The target is hemerythrin from Protostomia: MGFPIPDPYCWDTSFRTFYTIIDDEHKTLFNGIFLLTKKDDTDGLNELRRCTGKHFLNEENLMLASQYAGYDEHKAAHTEFIRRLDSWDGDLTYAKKWLVDHIKTIDFKYRGKI

The starting binder is an antibody Fv: VH: QVQLQQSGAELVRPGTSVKISCKASGYTYTSYYIGWVKQRPGHGLEWIGDIDPELPYTNYNEKFKGKATLTADTSSSTAYMQLSSLTSEDSAVYFCATEGGEKHYWGQGTTLTVSS VL: DIQMTQSSSSFSVSLGDRTTITCKASEDIDKYLAWFQQKPGNAPRLLISGASNLDTGVPSRFSGSGSGKDYTLSITSLQTEDVATYYCQQAWGISLTFGGGTKLEIK

Modelled complex:
């Protein structure tokens, strides 16, 4: 079972976690991936990497502060995506699907708990 | 084709409760929220809240906290809105709608009349 | 909550004319804005999402534009079937608030 991939690639209200800071950062990540689909260059990749790192750190800190039981599994998913960005091979299909699935399966588990 | 079929019109007395249903068919994804909207005669649209039916997880407009209760039954693909402590101010047409993704599926509306 | 203001409650417009309907948000919503059409007795119909993306099956005489806090729905060559009330809705915040609506009438 998969989740629909937006076209054009853009955040929508089905992705709400109802944490304003997280939802705003998610909007930035969708835009970062969208821009890479238009022009896959080093500047765009570096910006996506920077935004992703900041977002994952912020999200992980919220999980740690609340002693969220799913932290280890969640961080492992973050680490793997960062690894893929750090050794970027241009697989935009992977990046688009990863963000959609991550939000709707893994992030959604922390709603109301962090 | 996705369809949202709402329960029929209700005529009820003040101080009672009512439960309106919204049955989805042709709907192949559970990642969309079902939102609820109030429309009084001569007034615009008011967003009441929404529900992720899978978990479930609900979110409410502050104005409707304590008035509306949203639930879902995934086995019947049906979302519900219960309105409590009814007054004449609750007389309206109520819509359910999908949120996120395609955003173009609305129920037909349920007219609620609260009459003494 | 983010307040959505449609400054005009109604317009009277001639067939074939161009008209615009405006919507202002109380804070920057970065084009997360939808437009809906509603005819009496019917449910609302999505016209535009993302401020400017025409929904499937919507006539090309409808268009949307804007950014930040200020958004516009345009209808060129007005047809009789375009007589309706038009609502904006922000899709940025937690609550998905609507504008007050703008009713379009034929002169």
């Amino acid at each position: 079972m998969g989740f629909p991939i937006p076209d054009p690639y853009c955040w929508d209200t089905s992705f709400r976690t109802f944490y304003t800071i997280i939802d705003d950062e998610h909007k930035t990540l969708f835009n970062g991936i969208f821009l890479l689909t238009k022009k896959d260059d080093t500047d765009g990749l570096n910006e996506l990497r920077r935004c992703t790192g900041k977002h994952f750190l912020n999200e992980e800190n919220l999980m740690l502060a609340s002693q969220y039981a799913g932290y280890d599994e969640h961080k492992a998913a973050h680490t793997e995506f960062i690894r893929r960005l750090d050794s970027w091979d241009g697989d935009l299909t992977y990046a688009k699907k990863w963000l959609v699935d991550h939000i709707k399966t893994i992030d959604f588990k922390y709603r109301g708990k962090i | 084709q996705v369809q949202l079929q709402q329960s029929g019109a209700e005529l009820v007395r003040p101080g009672t409760s009512v439960k309106i249903s919204c049955k989805a068919s042709g709907y192949t994804y559970t990642s969309y929220y079902i939102g609820w909207v109030k429309q009084r005669p001569g007034h615009g649209l008011e967003w009441i809240g929404d529900i992720d039916p899978e978990l479930p997880y609900t979110n409410y407009n502050e104005k409707f906290k304590g008035k509306a209760t949203l639930t879902a039954d995934t086995s019947s693909s049906t979302a519900y809105m219960q309105l409590s402590s009814l007054t004449s101010e609750d007389s309206a047409v109520y819509f359910c709608a999908t949120e996120g993704g395609e955003k173009h599926y609305w129920g037909q509306g349920t007219t609620l009349t609260v009459s003494s | 909550d983010i307040q959505m203001t449609q400054s005009s409650s109604s317009f009277s417009v001639s067939l074939g004319d161009r008209t615009t309907i405006t919507c202002k948000a109380s804070e920057d919503i970065d084009k997360y804005l939808a437009w809906f059409q509603q005819k009496p007795g019917n449910a609302p119909r999505l016209l535009i999402s993302g401020a400017s993306n025409l929904d499937t099956g919507v006539p090309s005489r409808f268009s949307g534009s804007g950014s930040g806090k200020d958004y516009t729905l345009s209808i060129t060559s007005l047809q009789t079937e375009d007589v309706a009330t038009y609502y904006c809705q922000q899709a940025w915040g937690i609550s998905l608030t609507f504008g007050g609506g703008t009713k379009l009438e034929i002169k």

The site centres on the target's Cys10 to Phe18 stretch, together with Lys27, Lys104 and Arg111. Heavy Asp50 and Glu99 form salt bridges with target Arg16, heavy Asp52 pairs with target Arg111, and heavy Tyr33, Tyr57 and Asn59 join light Ile94 around target Phe18.

Binder residues are labelled heavy or light and numbered sequentially along each chain. Nothing here is measured: the structures are computed, and each effect on binding reflects a prediction model's assessment of the interface. Each candidate is compared with the template, the best design so far.

## Candidate 1

With heavy S31Y, heavy D50S and light I94W, predicted affinity falls sharply. In the template, heavy Ser31 touches target Lys104, and light Ile94 lies against target Phe18. Serine at heavy 50 removes a charge facing target Arg16, a plausible cost, but the variant has no reliable pose and the replacements cannot be separated.

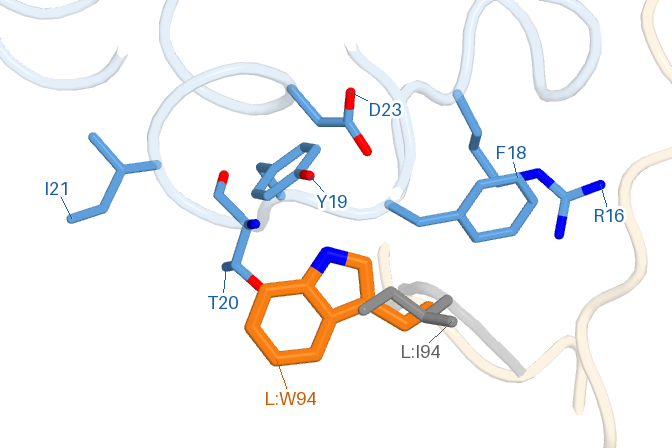
Light I94W is overlaid on the template pose, with the old side chain gray, the new one orange, and target residues including Arg16 and Phe18 blue. These views use one predicted model apiece and draw its polar contacts as dashes; the text goes by what most predictions agree on, which may be fewer bonds.

## Candidate 2

Heavy Y33D with heavy Y57F is predicted to impair binding severely. Heavy Tyr33 normally rests against target Ser14 and Phe18 and hydrogen-bonds to Arg111 and the Arg16 backbone. A short, charged aspartate probably cannot cover that surface, although the new complex is too uncertain to inspect.

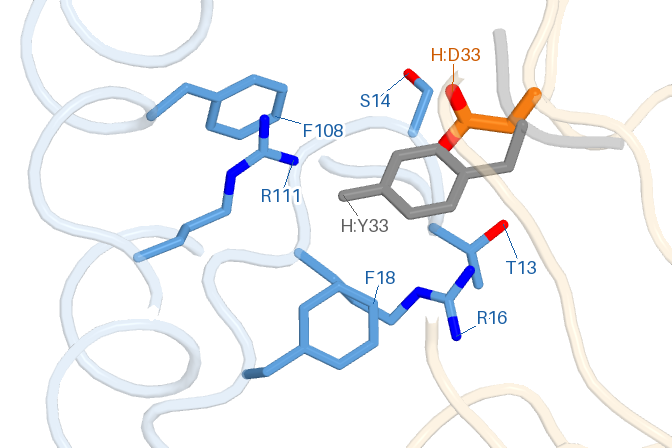
Heavy Y33D is overlaid on the template pose near target Ser14, Arg16, Phe18 and Arg111.

## Candidate 3

Combining heavy S31E, heavy L55W and light Y32F makes predicted affinity fall steeply. In the template, heavy Leu55 only grazes target Phe108 and Arg111, while light Tyr32 lies against target Cys10, Trp11 and Lys27. Glutamate near target Lys104 looks reasonable on charge alone, but no dependable pose emerges and the cause is unresolved.

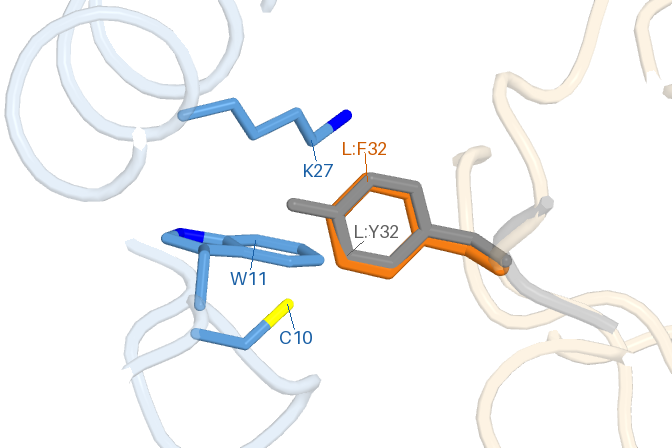
Light Y32F is superimposed on the template pose beside target Cys10, Trp11 and Lys27.

## Candidate 4

Light G93K alone is predicted to impair binding greatly. The glycine only brushes target Arg16, but its neighbours, light Trp92 and Ile94, hydrogen-bond to the target through their backbones. Lysine may distort this loop or be repelled by target Arg16; without a trustworthy pose, both are conjecture.

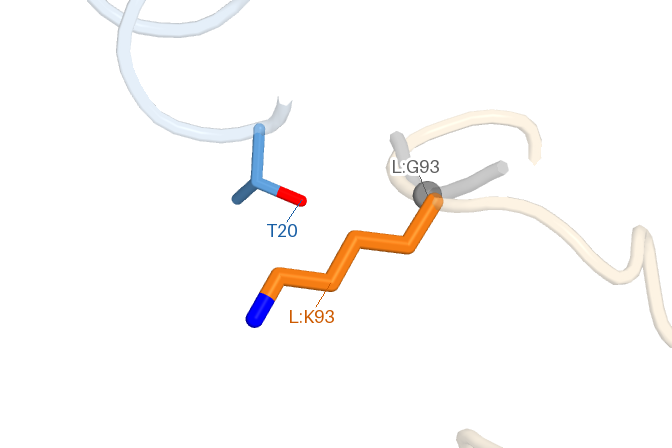
Light G93K is placed on the template pose near target Thr20.

## Candidate 5

For heavy Y33I, predicted affinity falls a long way, and the Fv cannot be placed with confidence. Isoleucine is hydrophobic but lacks the ring and hydroxyl with which tyrosine engages target Phe18, Arg16 and Arg111. This position appears to need more than a greasy side chain.

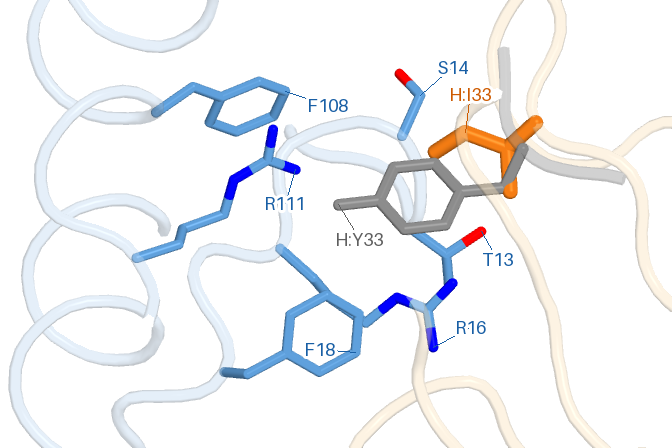
Heavy Y33I is overlaid on the template pose among target Ser14, Arg16, Phe18 and Arg111.

## Candidate 6

Light A91Y brings a large fall in predicted affinity. Alanine makes only glancing contact with target Trp11 and Thr13, but that need not mean there is spare room. Tyrosine may be too bulky, though no credible pose is available to check. The starting design remains the template.

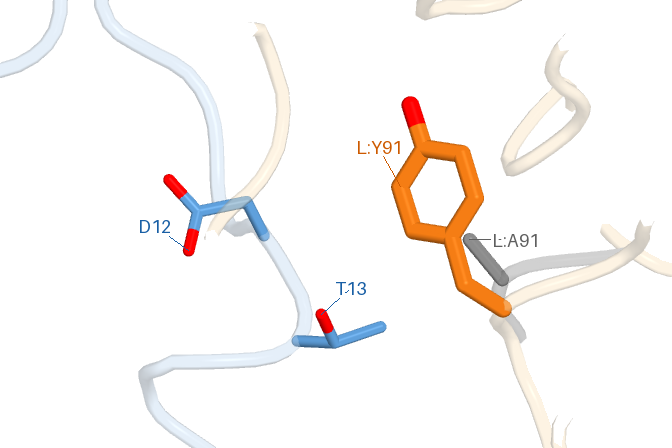
Light A91Y is set on the template pose beside target Asp12 and Thr13.

## Candidate 7

Together, heavy S31Y, L55D and G100H are predicted to improve binding greatly, and this becomes the template. Where serine touched only target Lys104, heavy Tyr31 reaches target Phe3 and Pro4 and hydrogen-bonds to the Gly2 backbone, while its own backbone bonds to Lys104. Heavy Asp55 turns a marginal contact into a salt bridge with target Arg111. Heavy Tyr32, Tyr33 and Asp52 gain packing against target Ser14, Phe108 and Arg111, respectively.

Heavy His100 has no lasting contact, giving up glycine's backbone bond to target Thr13. Heavy Gly101 also loses its bond to target Asp12, and light Leu96 leaves target Thr13. The added surface and charge pairing probably outweigh these losses, but no replacement can be credited alone.

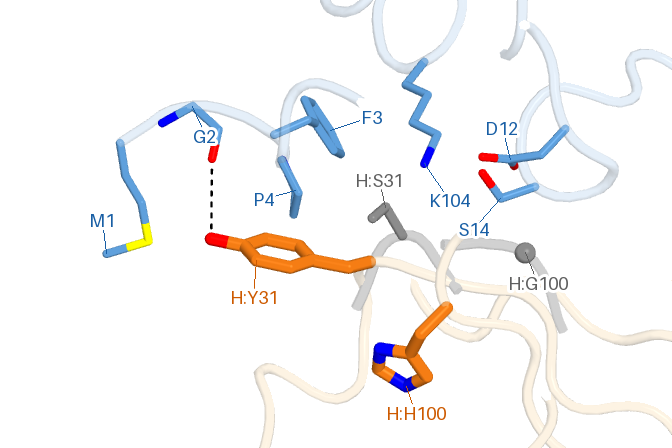
Heavy S31Y and G100H are shown with target Gly2, Phe3, Pro4, Asp12, Ser14 and Lys104.

## Candidate 8

With heavy Y57F, predicted affinity rises, and the replacement is kept. Phenylalanine sits against target Phe18 and Arg111 just as tyrosine did, so the contacts do not explain the gain. Perhaps the hydroxyl was costly to bury. The result also points to heavy Y33D as the likelier problem in candidate 2.

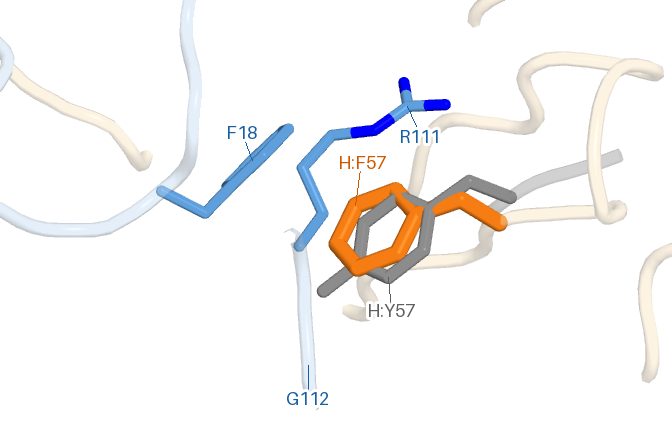
Heavy Y57F appears beside target Phe18, Arg111 and Gly112.

## Candidate 9

Heavy N59Q and E99Q are predicted to improve binding, and both enter the template. Heavy Gln59 keeps asparagine's contact with target Phe18. Heavy Glu99, originally paired with target Arg16, by this stage hydrogen-bonds to target Thr13 and lies near the similarly charged Asp12. Glutamine retains that bond and adds packing on target Thr13, plausibly while relieving repulsion, though its share of the gain is not isolated.

Elsewhere, heavy Gly101 regains its backbone bond to target Asp12, heavy Trp47 meets target Phe18, and heavy Glu102 meets target Pro8.

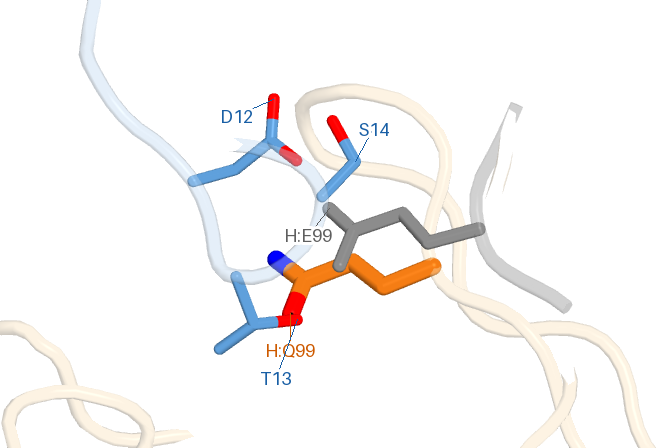
Heavy E99Q is shown with target Asp12, Thr13 and Ser14.

## Candidate 10

After light Y32P, predicted affinity falls sharply. Tyrosine covers target Cys10 and Trp11, whereas proline holds no persistent contact. Loss of the aromatic surface is the simplest explanation, and proline may also constrain the loop unfavourably.

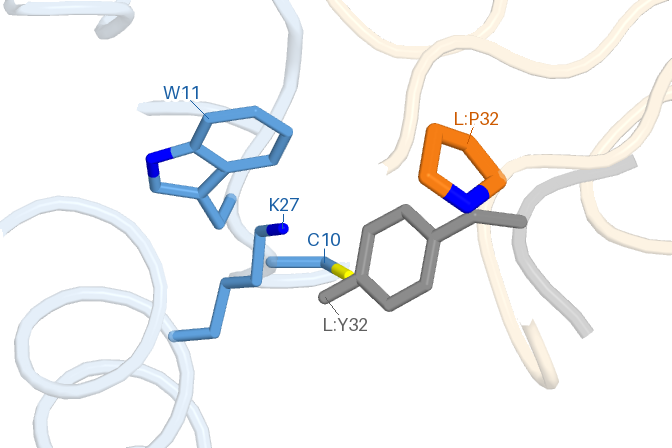
Light Y32P is shown near target Cys10, Trp11 and Lys27.

## Candidate 11

Heavy D50L plus heavy E102K is predicted to impair binding badly, leaving no reliable pose. Leucine cannot keep the salt bridge to target Arg16, and lysine reverses the charge beside target Pro8. As in candidate 1, losing heavy Asp50 is a likely cause, but it is not tested alone.

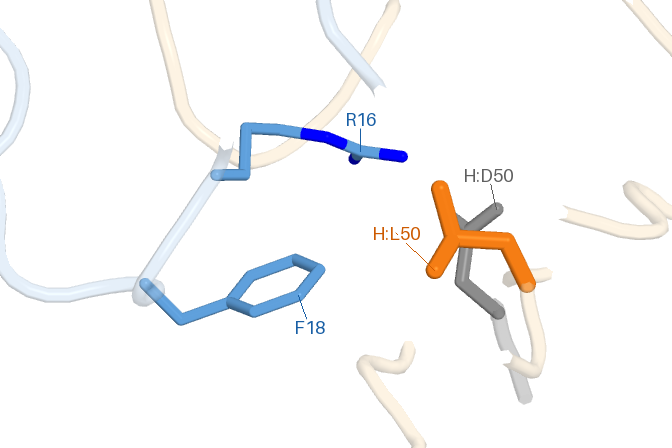
Heavy D50L is overlaid on the template pose next to target Arg16 and Phe18.

## Candidate 12

Heavy Y31Q with light L96W leaves predicted affinity essentially unchanged, so the template stays. Heavy Gln31 preserves tyrosine's contacts with target Phe3, Pro4 and Lys104, and makes a bond to the Gly2 backbone that the template now lacks. Light Trp96 trades packing on target Arg16 for a hydrogen bond to Thr13, and heavy Tyr32 picks up target Pro4. A ring therefore seems optional at heavy 31, at least in this pairing.

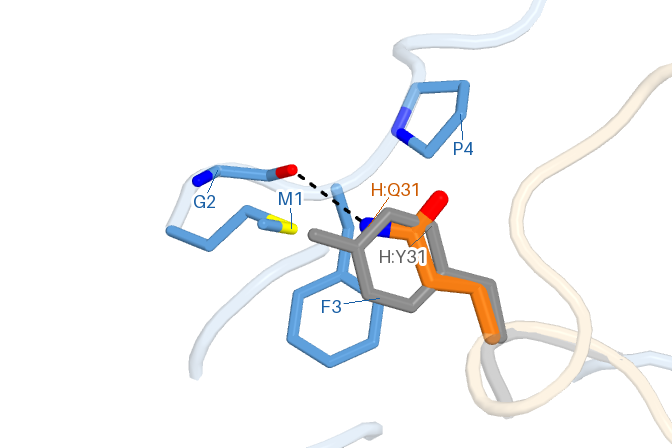
Heavy Y31Q appears with target Met1, Gly2, Phe3 and Pro4.

## Candidate 13

Heavy F57H causes a steep fall in predicted affinity. Histidine does not maintain phenylalanine's contacts with target Phe18 and Arg111, and the Fv shifts. Heavy Tyr33 gains packing on target Arg16, but heavy Trp47 leaves target Phe18 and light Tyr32 leaves target Cys10. A smaller, more polar ring apparently suits this patch poorly.

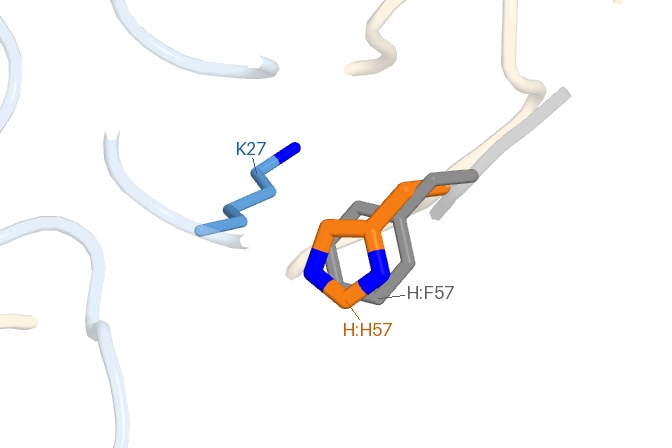
Heavy F57H is shown with target Lys27, with the template binder overlaid on the new pose.

## Candidate 14

Heavy Y33Q and Q99H together are predicted to impair binding strongly. Heavy Gln33 engages only target Ser14, giving up tyrosine's reach to Arg16, Phe18, Phe108 and Arg111. Heavy His99 still bonds to target Thr13, but its packing moves to Ser14. Heavy Tyr31, Tyr32 and Trp47 also lose contacts. Given candidate 5, removing the tyrosine is probably the main cost.

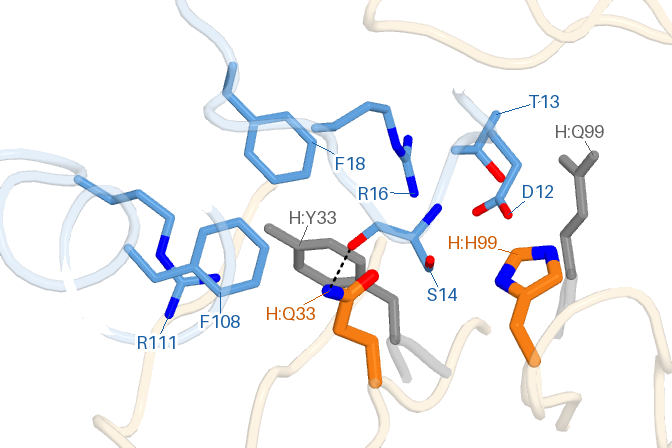
Heavy Y33Q and Q99H are shown among target Thr13, Ser14, Arg16, Phe18 and Arg111.

## Candidate 15

With heavy Y31N, heavy G101R and light I94V, predicted affinity falls far below the template's. Heavy Asn31 keeps target Phe3 and Lys104 but misses Pro4. Heavy Arg101 loses the backbone bond to target Asp12 and merely skims the surface. Light Val94 retains isoleucine's contacts, while heavy Trp47 and Glu102 part from target Phe18 and Pro8. Several small losses may be adding up.

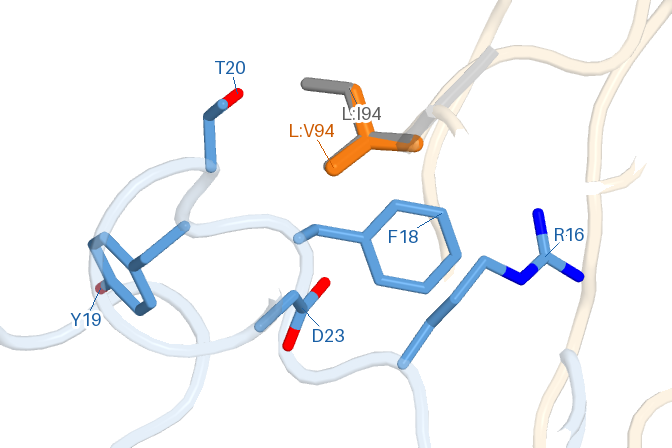
Light I94V is shown near target Arg16, Phe18, Tyr19 and Thr20.

## Candidate 16

Heavy F57R is predicted to impair binding severely. It exchanges a ring lying against target Phe18 and Arg111 for a flexible, positive side chain. Lost packing and repulsion from target Arg111 are plausible, though the resulting pose is too uncertain to confirm either.

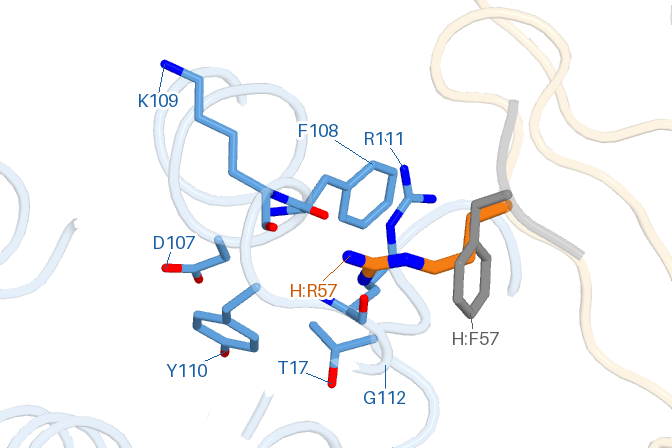
Heavy F57R is superimposed on the template pose near target Thr17, Phe108 and Arg111.

## Candidate 17

With heavy G101H, predicted affinity holds about level, and the replacement is not kept. Glycine offers a backbone bond to target Asp12; histidine also bonds to that residue and rests against target Pro6, Asp12 and Phe15. The extra packing brings no clear predicted benefit, for reasons the contacts do not reveal.

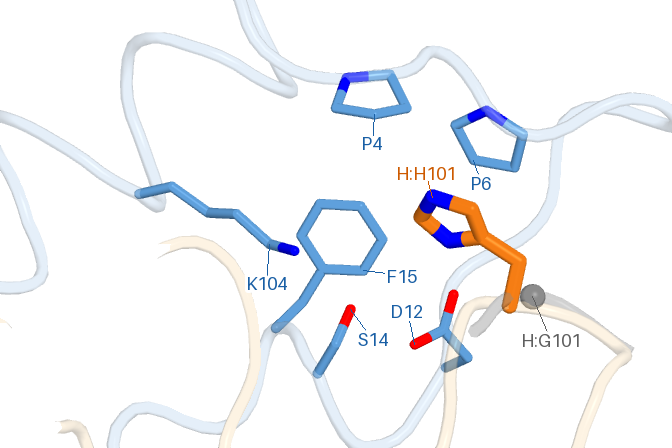
Heavy G101H appears beside target Pro6, Asp12 and Phe15.

## Candidate 18

Pairing heavy F57I with light Y32F makes predicted affinity fall sharply, with no dependable pose. Isoleucine removes the ring facing target Phe18 and Arg111, while light Phe32 keeps a ring that could still meet target Cys10 and Trp11. Candidates 13 and 16 cast suspicion on heavy 57, but light Y32F also appears in candidate 3 and cannot be cleared.

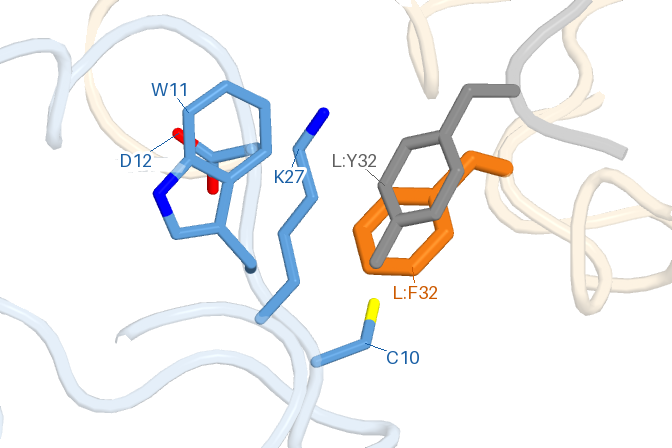
Light Y32F is shown with target Cys10, Trp11, Asp12 and Lys27.

## The resulting design

Candidate 9 is the best overall, carrying heavy S31Y, L55D, Y57F, N59Q, E99Q and G100H with an unchanged light chain. Its interface is confidently modelled, and its predicted affinity is far above that of the starting Fv.

Its sequence is: VH: QVQLQQSGAELVRPGTSVKISCKASGYTYTYYYIGWVKQRPGHGLEWIGDIDPEDPFTQYNEKFKGKATLTADTSSSTAYMQLSSLTSEDSAVYFCATQHGEKHYWGQGTTLTVSS VL: DIQMTQSSSSFSVSLGDRTTITCKASEDIDKYLAWFQQKPGNAPRLLISGASNLDTGVPSRFSGSGSGKDYTLSITSLQTEDVATYYCQQAWGISLTFGGGTKLEIK

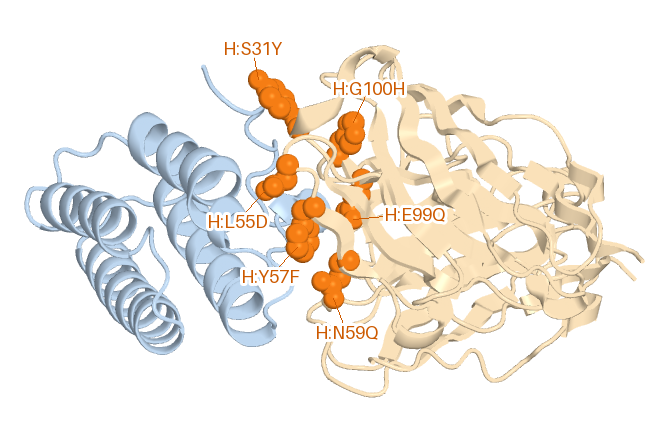
The whole complex is shown with the target pale blue, the binder pale orange, and side chains that differ from the start as orange spheres.

## What hemerythrin wants from a binder

The predictions favor aromatic packing around target Phe18 and Arg111. Tyrosine suits heavy 33, where it also hydrogen-bonds, while phenylalanine suits heavy 57. Heavy Trp47, heavy Gln59 and light Ile94 complete the surroundings of target Phe18.

They also favor matching local charge: heavy Asp50 against target Arg16, heavy Asp52 and Asp55 against target Arg111, and neutral heavy Gln99 near target Asp12 and Thr13. These preferences rest on contacts and combined replacements rather than isolated tests.

At the edges, the models support tyrosine at light 32 for target Cys10 and Trp11, and a side chain at heavy 31 long enough to reach target Phe3 and Pro4, such as tyrosine or glutamine. Light Trp92, light Ile94 and heavy Gly101 supply backbone hydrogen bonds.

The predictions argue against removing the rings at heavy 33 or light 32, putting histidine or arginine at heavy 57, and introducing large side chains at light 91 or 93. Added contacts alone do not guarantee a rise in predicted affinity.